Engineer: The target is an SCP2 domain-containing protein from a Gemmatimonadota bacterium: MLQVLSLRGLLEAIAPELTERLRKAKQATGEIGLRVRGETVGLAWDGERLTVGEGKGDWVEIGQDGVMKMVLGLVPVEQVVEGEREDVAMLRAAFPVQGTATGVWG

The starting antibody Fv is: VH: EVQLQQSGAELVRPGASVKLSCTASGFTSNNYIMHWVKQRPEQGLEWIGRIDPKYGDIRYAPKFQDKATITADTSSNTAYLQLSSLTSEDTAVYYCTRIDYTFGKRRHYWGQGTTLTVSS VL: DIQMTQTTSSLSASLGDRVTISCRASQDVKKHLNWYQQKPDGTVKLLIYYASRLHSGVPSRFSGSGSGTDYSLTISNLEQEDIATYFCQQHVDYPYTFGGGTKLEIK

Predicted complex (target, then binder):
């Protein structure tokens, strides 16, 4: 039986890559929750290390299909995040579009 | 609570090597970074480098890249600073400092310092 | 390398005073700046991180401010235990660098 990774488990597994992206972007410190189907996972960035845990602060809603699109860099974060956009700068830096040509079906 | 205990003072001759230690005790996190800092009276504080044991990352200031080697033994919660080819410029107090991470929080600790004297 | 400058190397003040210690970076450090206290016995601790956030266990009479290249540490209601040297440090780029320190004495 295949074991399905949780959102928290996925984010913990890629945390080293997210840390590197946030460092290169010189991202301001912050905390944001990612909410998927009622479950919230927190990301906290202190300027040097990203930590993953239970989200206690503000959060943004993401559709379940949107999670993998964001993680794989298939679309800008703004396309999968619902609600207010002014607190997504950290997510934009953590989940950039990854070398995919946009607007071309194929 | 974490406490950092550094190894004792060293008196060494030029050209030798020395290995300083920094042991963490108490309620430690497995998600931490350890830094080494040099202090000379007229020169202030200088960052030597850091080790990130969880992700296997080590970084050095360029000035120390050929002077210092930073290692860690996670089973003993000990980090090491090895200094090679010692000169009088290496006479200083050396601090270890450690940041333990939990979600959204950090605890930053400093060791007591180790005095290294390089004397001919 | 980013140079951190504390132009005041020594400062005297009276108990109960408010003092401000300045730190200037050679380029924008985007608030990735810490303040440390070193007591005369050599004991060092973190006071402020990310320019303005108070570290756990640090008295609220300490505060930090600034952005870009200009930062400051403020100590309100100065106490005898505040005799120390204060260092700023940037951690936005490697190598991390410290200011030269400001020694605070109480007259």
């Amino acid at each position: 039986m295949l074991q399905v990774l949780s959102l928290r488990g996925l984010l913990e597994a890629i945390a080293p890559e997210l840390t590197e992206r946030l460092r290169k972007a010189k991202q301001a410190t912050g905390e944001i929750g990612l909410r998927v189907r009622g479950e919230t996972v927190g990301l906290a960035w202190d300027g040097e290390r990203l930590t993953v845990g239970e989200g206690k602060g503000d959060w943004v809603e993401i559709g379940q299909d949107g999670v993998m699109k964001m993680v794989l860099g298939l679309v800008p974060v703004e396309q999968v995040v619902e609600g207010e956009r002014e607190d997504v700068a950290m997510l934009r830096a953590a989940f950039p579009v990854q070398g995919t040509a946009t607007g071309v079906w194929g | 609570e974490v406490q950092l205990q550094q190894s004792g003072a060293e008196l060494v001759r030029p050209g030798a090597s020395v290995k300083l230690s920094c042991t963490a005790s108490g309620f430690t996190s497995n998600n931490y970074i350890m830094h080494w800092v040099k202090q000379r009276p007229e020169q202030g504080l200088e960052w030597i480098g850091r080790i990130d044991p969880k992700y296997g990352d080590i970084r050095y200031a360029p000035k120390f890249q050929d002077k210092a080697t930073i290692t860690a033994d996670t089973s003993s919660n000990t980090a090491y600073l090895q200094l090679s080819s010692l000169t009088s410029e290496d006479t200083a107090v050396y601090y270890c400092t450690r940041i333990d991470y939990t979600f959204g929080k950090r605890r930053h600790y400093w060791g007591q310092g180790t005095t290294l004297t390089v004397s001919s | 390398d980013i140079q951190m400058t504390q132009t005041t190397s020594s400062l005297s003040a009276s108990l109960g005073d408010r003092v401000t210690i300045s730190c200037r970076a050679s380029q924008d450090v985007k608030k990735h700046l810490n303040w440390y206290q070193q007591k005369p016995d050599g004991t060092v601790k973190l006071l402020i991180y990310y320019a303005s956030r108070l570290h756990s266990g640090v008295p609220s009479r300490f505060s930090g401010s600034g952005s870009g290249t200009d930062y400051s540490l403020t100590i309100s209601n100065l106490e005898q235990e505040d005799i120390a040297t204060y260092f700023c440090q940037q951690h936005v780029d490697y190598p991390y660098t410290f200011g030269g320190g400001t020694k605070l004495e109480i007259k």

How does it sit?

Analyst: Numbering sequentially along each chain, heavy-chain F103 lies across the target's strands, while heavy-chain N31, I33, D52, Y55 and Y101 surround target R49. The light chain meets target R23, K26 to T29, G47 and E48. All structures and binding effects here are computed and await experimental confirmation.

Engineer: Taking that as the reference, classify the predicted effect of heavy-chain D52E and Y101D with light-chain Y50T and V92F: enhancing, neutral or detrimental?

Analyst: Detrimental. The original residues hold target R49, D46, A28, T29 and K26, and the candidate has no reliable pose. Placing an aspartate near target D46 may cause repulsion, but no replacement is isolated.

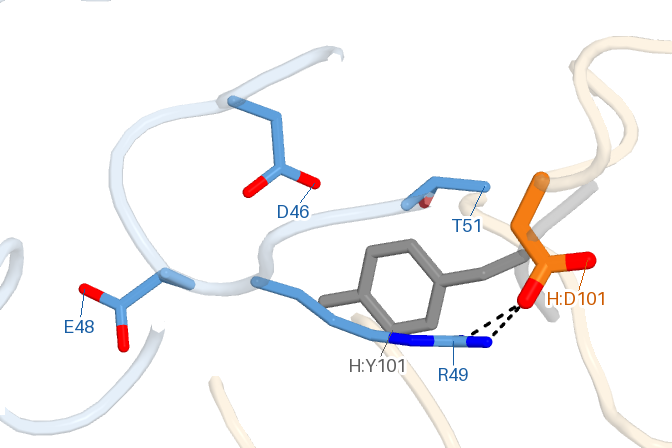
Heavy-chain Y101D, old side chain gray and new orange, with target D46, E48, R49 and T51 in blue. Each close-up shows one of several predicted models, with close polar atoms joined by dashes; a bond that most other predictions lack is treated as absent in the text.

Engineer: Do you estimate that heavy-chain Y101I with light-chain Y50P, D93G and Y96F strengthens, weakens or preserves binding?

Analyst: Weakens, by this estimate. The placement is uncertain, but light-chain glycine 93 cannot keep the salt bridge to target K26, and phenylalanine 96 lacks the hydroxyl for hydrogen bonding to target E48. Either could contribute.

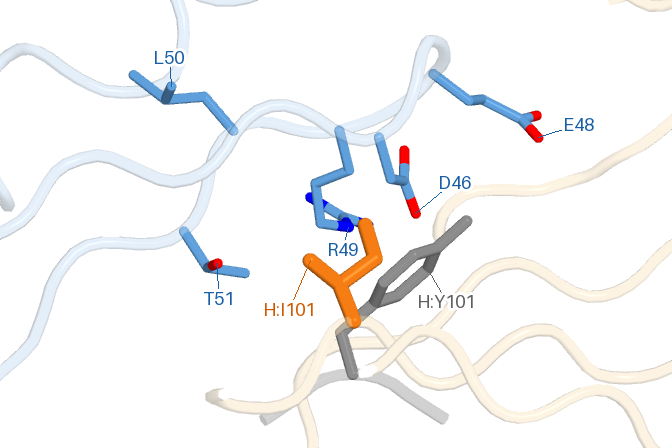
Heavy-chain Y101I on the reference pose, near target D46, E48 and R49.

Engineer: Is heavy-chain F103L, G104N and R106L with light-chain Y96R a predicted upgrade or downgrade?

Analyst: A downgrade, with no dependable pose. It shrinks the side chain covering the target's strands, alters the glycine whose backbone bonds to target T51, and removes the charge paired with target D46. Their effects cannot be separated.

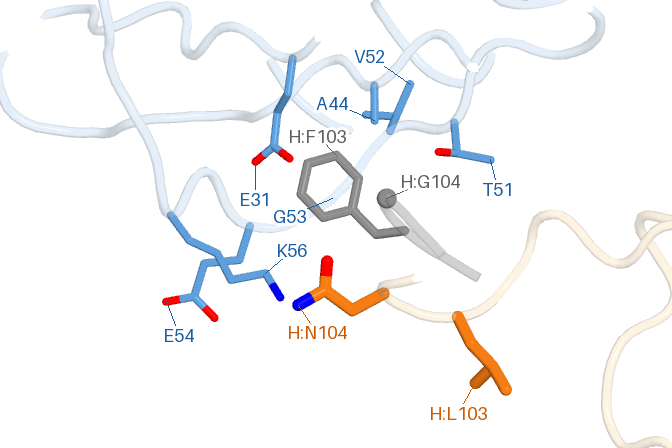
Heavy-chain F103L and G104N on the reference pose, near target E31, A44 and T51.

Engineer: Say what heavy-chain D52Q alone does to the modelled interaction.

Analyst: It loosens it. Aspartate forms a salt bridge with target R49, whereas the longer, neutral glutamine yields no convincing pose. I infer that a short acid suits this spot.

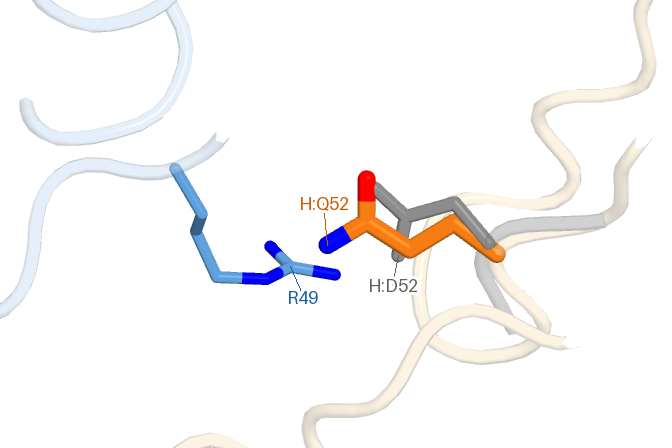
Heavy-chain D52Q on the reference pose, beside target R49.

Engineer: Is heavy-chain Y55Q expected to enhance or reduce affinity?

Analyst: Expected to reduce it. Tyrosine rests against target P16 and R49, and glutamine leaves the docking uncertain. A flat ring plausibly supports proline and arginine better than a flexible amide does.

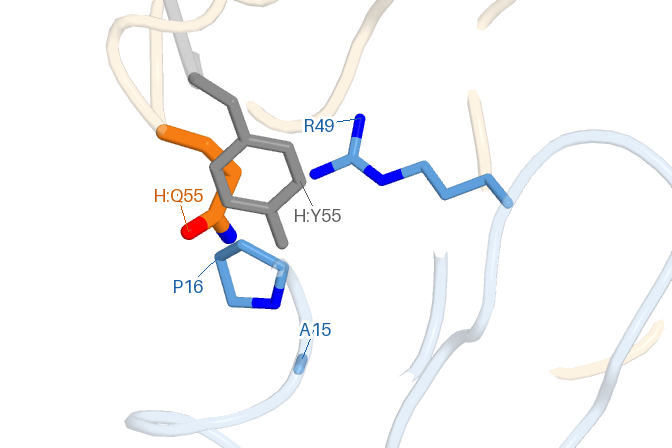
Heavy-chain Y55Q near target A15, P16 and R49.

Engineer: Is heavy-chain I33T, Y55W and F103R with light-chain V92I predicted to bind less well than the reference?

Analyst: Yes, less well. This disturbs packing against target R49, P16, K26 and the strands, and no trustworthy pose emerges. Arginine may be ill suited to the patch around target L43, A44 and V52, though that is not tested separately.

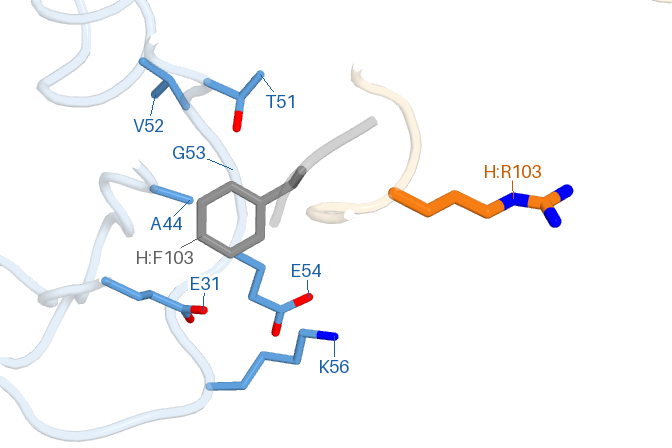
Heavy-chain F103R on the reference pose, near target E31, A44 and V52.

Engineer: How would you classify the computed effect of heavy-chain Y55N and R106K with light-chain Y50A and Y96R?

Analyst: Detrimental. Lysine keeps the charge that pairs with target D46, but the tyrosines against target P16, A28, T29 and E48 are gone. Lost ring surface may matter, although the new contacts are unresolved.

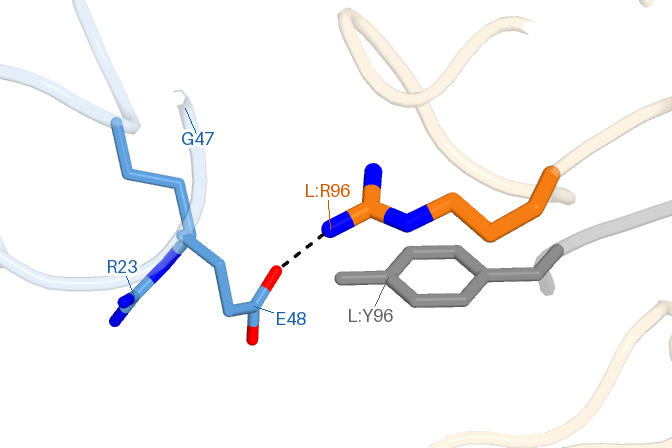
Light-chain Y96R near target R23, G47 and E48.

Engineer: What is your estimate for heavy-chain Y32F, D52Y and Y55K with light-chain D93Y?

Analyst: Binding weakens, by this estimate, and the pose is unsettled. Heavy-chain Y32 only grazes target R49, so likelier causes are losing the acids paired with target R49 and K26, or putting lysine near that arginine.

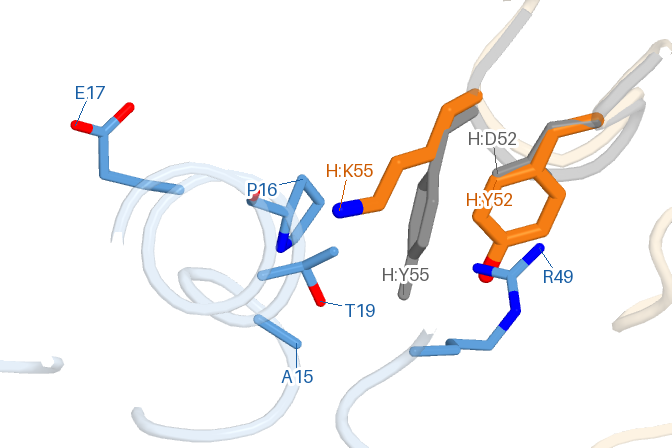
Heavy-chain Y55K and D52Y on the reference pose, near target P16 and R49.

Engineer: Is heavy-chain I99T a predicted upgrade or downgrade?

Analyst: An upgrade, and it becomes the reference. Isoleucine only brushes target E48, and threonine has no lasting target contact. Meanwhile heavy-chain Y101 gains a hydrogen bond to target E48, light-chain H32 meets target K26, and heavy-chain F103 leaves target E54. The benefit seems indirect, perhaps from the loop settling around a smaller side chain.

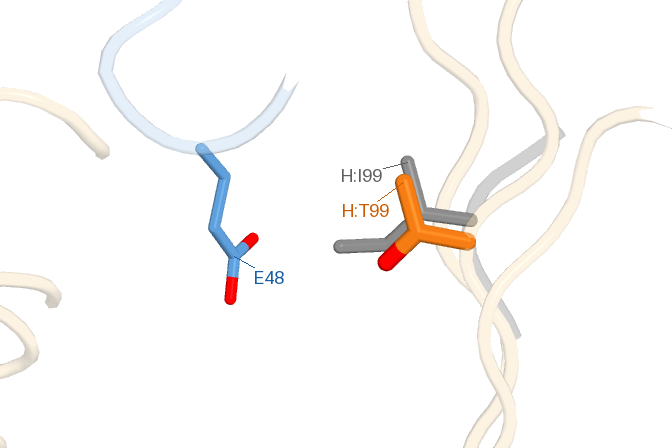
Heavy-chain I99T near target E48.

Engineer: What do heavy-chain Y55K and G104L with light-chain K30Y and Y96N do to the modelled interaction?

Analyst: They loosen it greatly, leaving no credible pose. The reference residues engage target P16, R49, T51 and K26, with light-chain Y96 now just skimming target E48. Losing heavy-chain Y55 fits the earlier pattern but need not explain the whole drop.

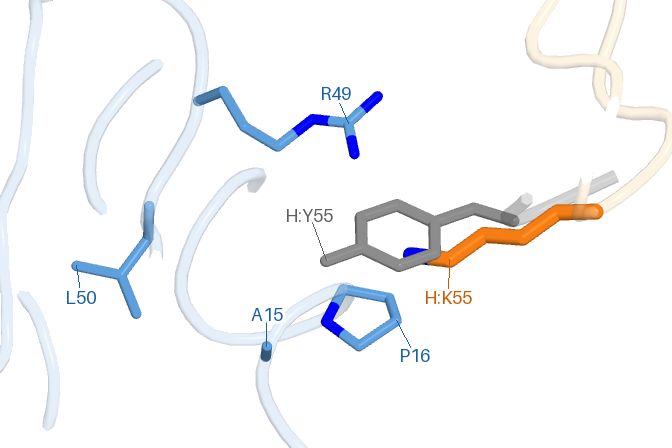
Heavy-chain Y55K on the reference pose, near target A15, P16 and R49.

Engineer: Are heavy-chain N31D, Y55V, T102L and G104P expected to enhance or reduce affinity?

Analyst: Expected to reduce it sharply, without a reliable pose. All the original residues border target R49 or T51. Proline restricts the backbone and lacks an amide hydrogen, so it could disrupt bonding to target T51, but the tyrosine is also lost.

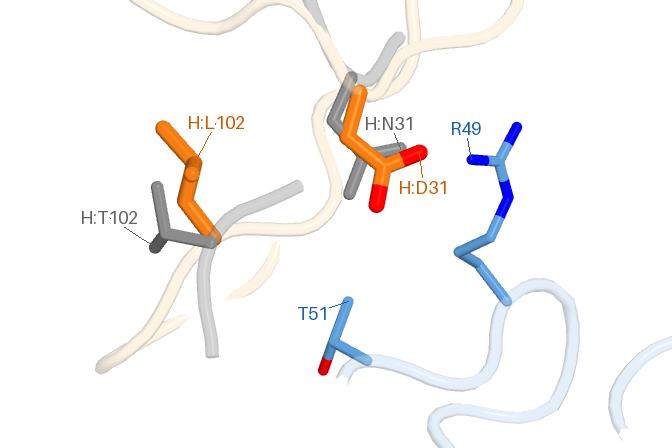
Heavy-chain N31D and T102L on the reference pose, near target R49 and T51.

Engineer: Is light-chain H91Y predicted to bind less well than the reference?

Analyst: No, it is predicted to bind better, and is carried forward. Histidine hardly reaches target G47 and E48, while tyrosine settles against G47. The larger ring probably fills space beside this loop, where glycine leaves the backbone accessible.

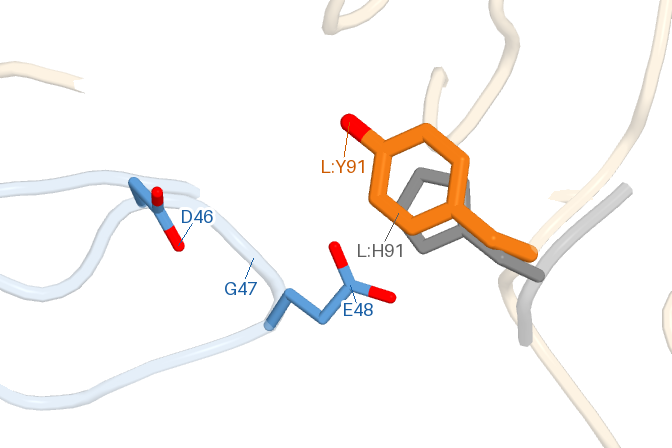
Light-chain H91Y near target D46, G47 and E48.

Engineer: Classify the predicted effect of heavy-chain N31D, I33L and Y101V with light-chain H32F.

Analyst: Enhancing, so this becomes the reference. In the heavy chain, D31 turns a hydrogen bond with target R49 into a salt bridge, and L33 lies against target E48 and R49. Heavy-chain V101 keeps packing on target D46 and R49, trading the hydrogen bond to target E48 for a backbone bond to target T51. Light-chain F32 gives up bonding to target Q27 and covers target T29 and G47.

Heavy-chain K54 and Y55 also reach target E12, while heavy-chain G104 loses its bond to target T51 and light-chain Y91 leaves target G47. The added acid plausibly helps, but N31D also appears in a much poorer candidate, and the credit belongs to the group.

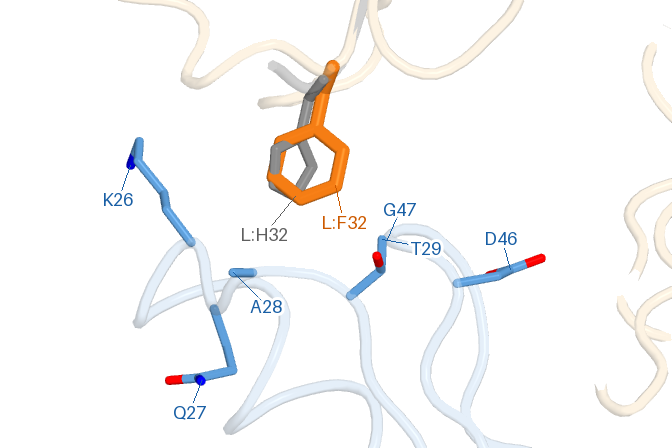
Light-chain H32F near target Q27, T29 and G47.

Engineer: Do you estimate that heavy-chain V101F strengthens, weakens or preserves binding?

Analyst: Preserves it, by this estimate, so valine stays. The ring adds packing on target E48 but loses the backbone bond to target T51. Elsewhere, light-chain Y96 bonds to target R23, while heavy-chain K54 loses its salt bridge to target E12. The gains and losses appear to cancel.

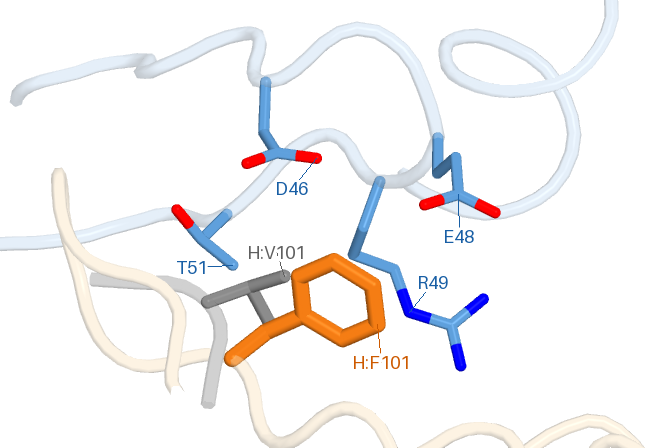
Heavy-chain V101F near target D46, E48, R49 and T51.

Engineer: Is heavy-chain D52S and R59I with light-chain F32Y and Y50W a predicted upgrade or downgrade?

Analyst: A large downgrade. Heavy-chain S52 offers target R49 only a hydrogen bond, heavy-chain I59 abandons the salt bridge to target E20, and heavy-chain K54 loses target E12. Light-chain Y32 gains hydrogen bonds to target Q27 and W45, and light-chain W50 adds target A28, but these apparently cannot offset the lost charge pairs.

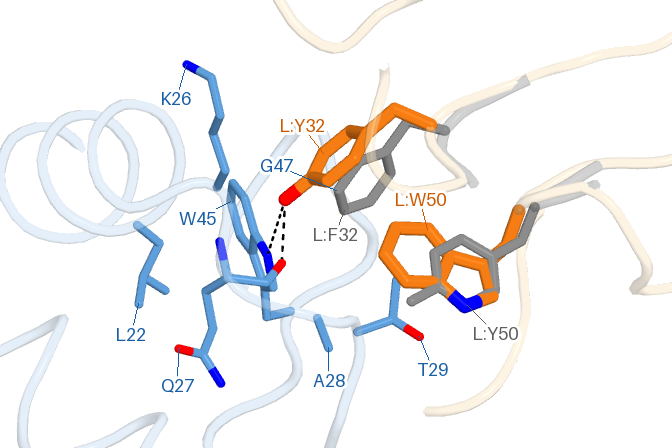
Light-chain F32Y and Y50W near target Q27, A28, T29 and W45.

Engineer: Which design comes out best?

Analyst: The one carrying heavy-chain N31D, I33L, I99T and Y101V with light-chain H32F and H91Y. It has a confidently modelled interface and is predicted to bind far better than the start: VH: EVQLQQSGAELVRPGASVKLSCTASGFTSNDYLMHWVKQRPEQGLEWIGRIDPKYGDIRYAPKFQDKATITADTSSNTAYLQLSSLTSEDTAVYYCTRTDVTFGKRRHYWGQGTTLTVSS VL: DIQMTQTTSSLSASLGDRVTISCRASQDVKKFLNWYQQKPDGTVKLLIYYASRLHSGVPSRFSGSGSGTDYSLTISNLEQEDIATYFCQQYVDYPYTFGGGTKLEIK

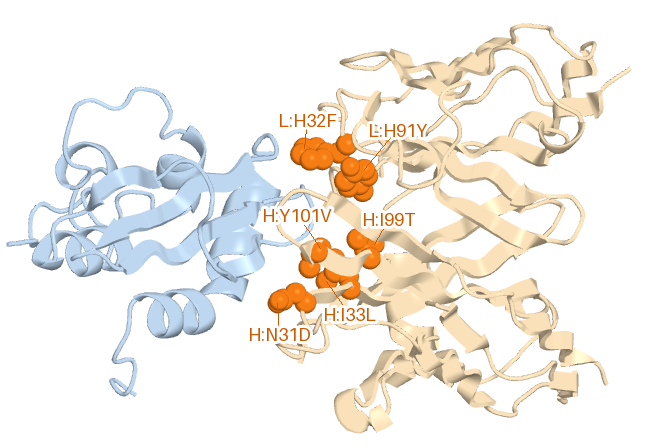
The final complex, target pale blue and binder pale orange, with changed side chains as orange spheres.

Engineer: What does this target want from a binder?

Analyst: The predictions favor surrounding target R49 with short acids at heavy-chain 31 and 52, tyrosine at 55, and hydrophobic side chains at 33 and 101, where valine and phenylalanine fare alike. They also favor threonine at heavy-chain 99 and tyrosine at light-chain 91, which ends up against target E48.

The best model keeps heavy-chain F103 on the strands, with heavy-chain G104 now bonding to target E31, and light-chain F32, Y50 and Y96 on the loops. Heavy-chain K54, R59 and R106 pair with target E12, E20 and D46/E48, respectively. These preferences are less certain, since none is tested alone.

The predictions argue most directly against replacing heavy-chain D52 or Y55, as every candidate that does so fares worse. They also discourage trading salt bridges for extra contact elsewhere.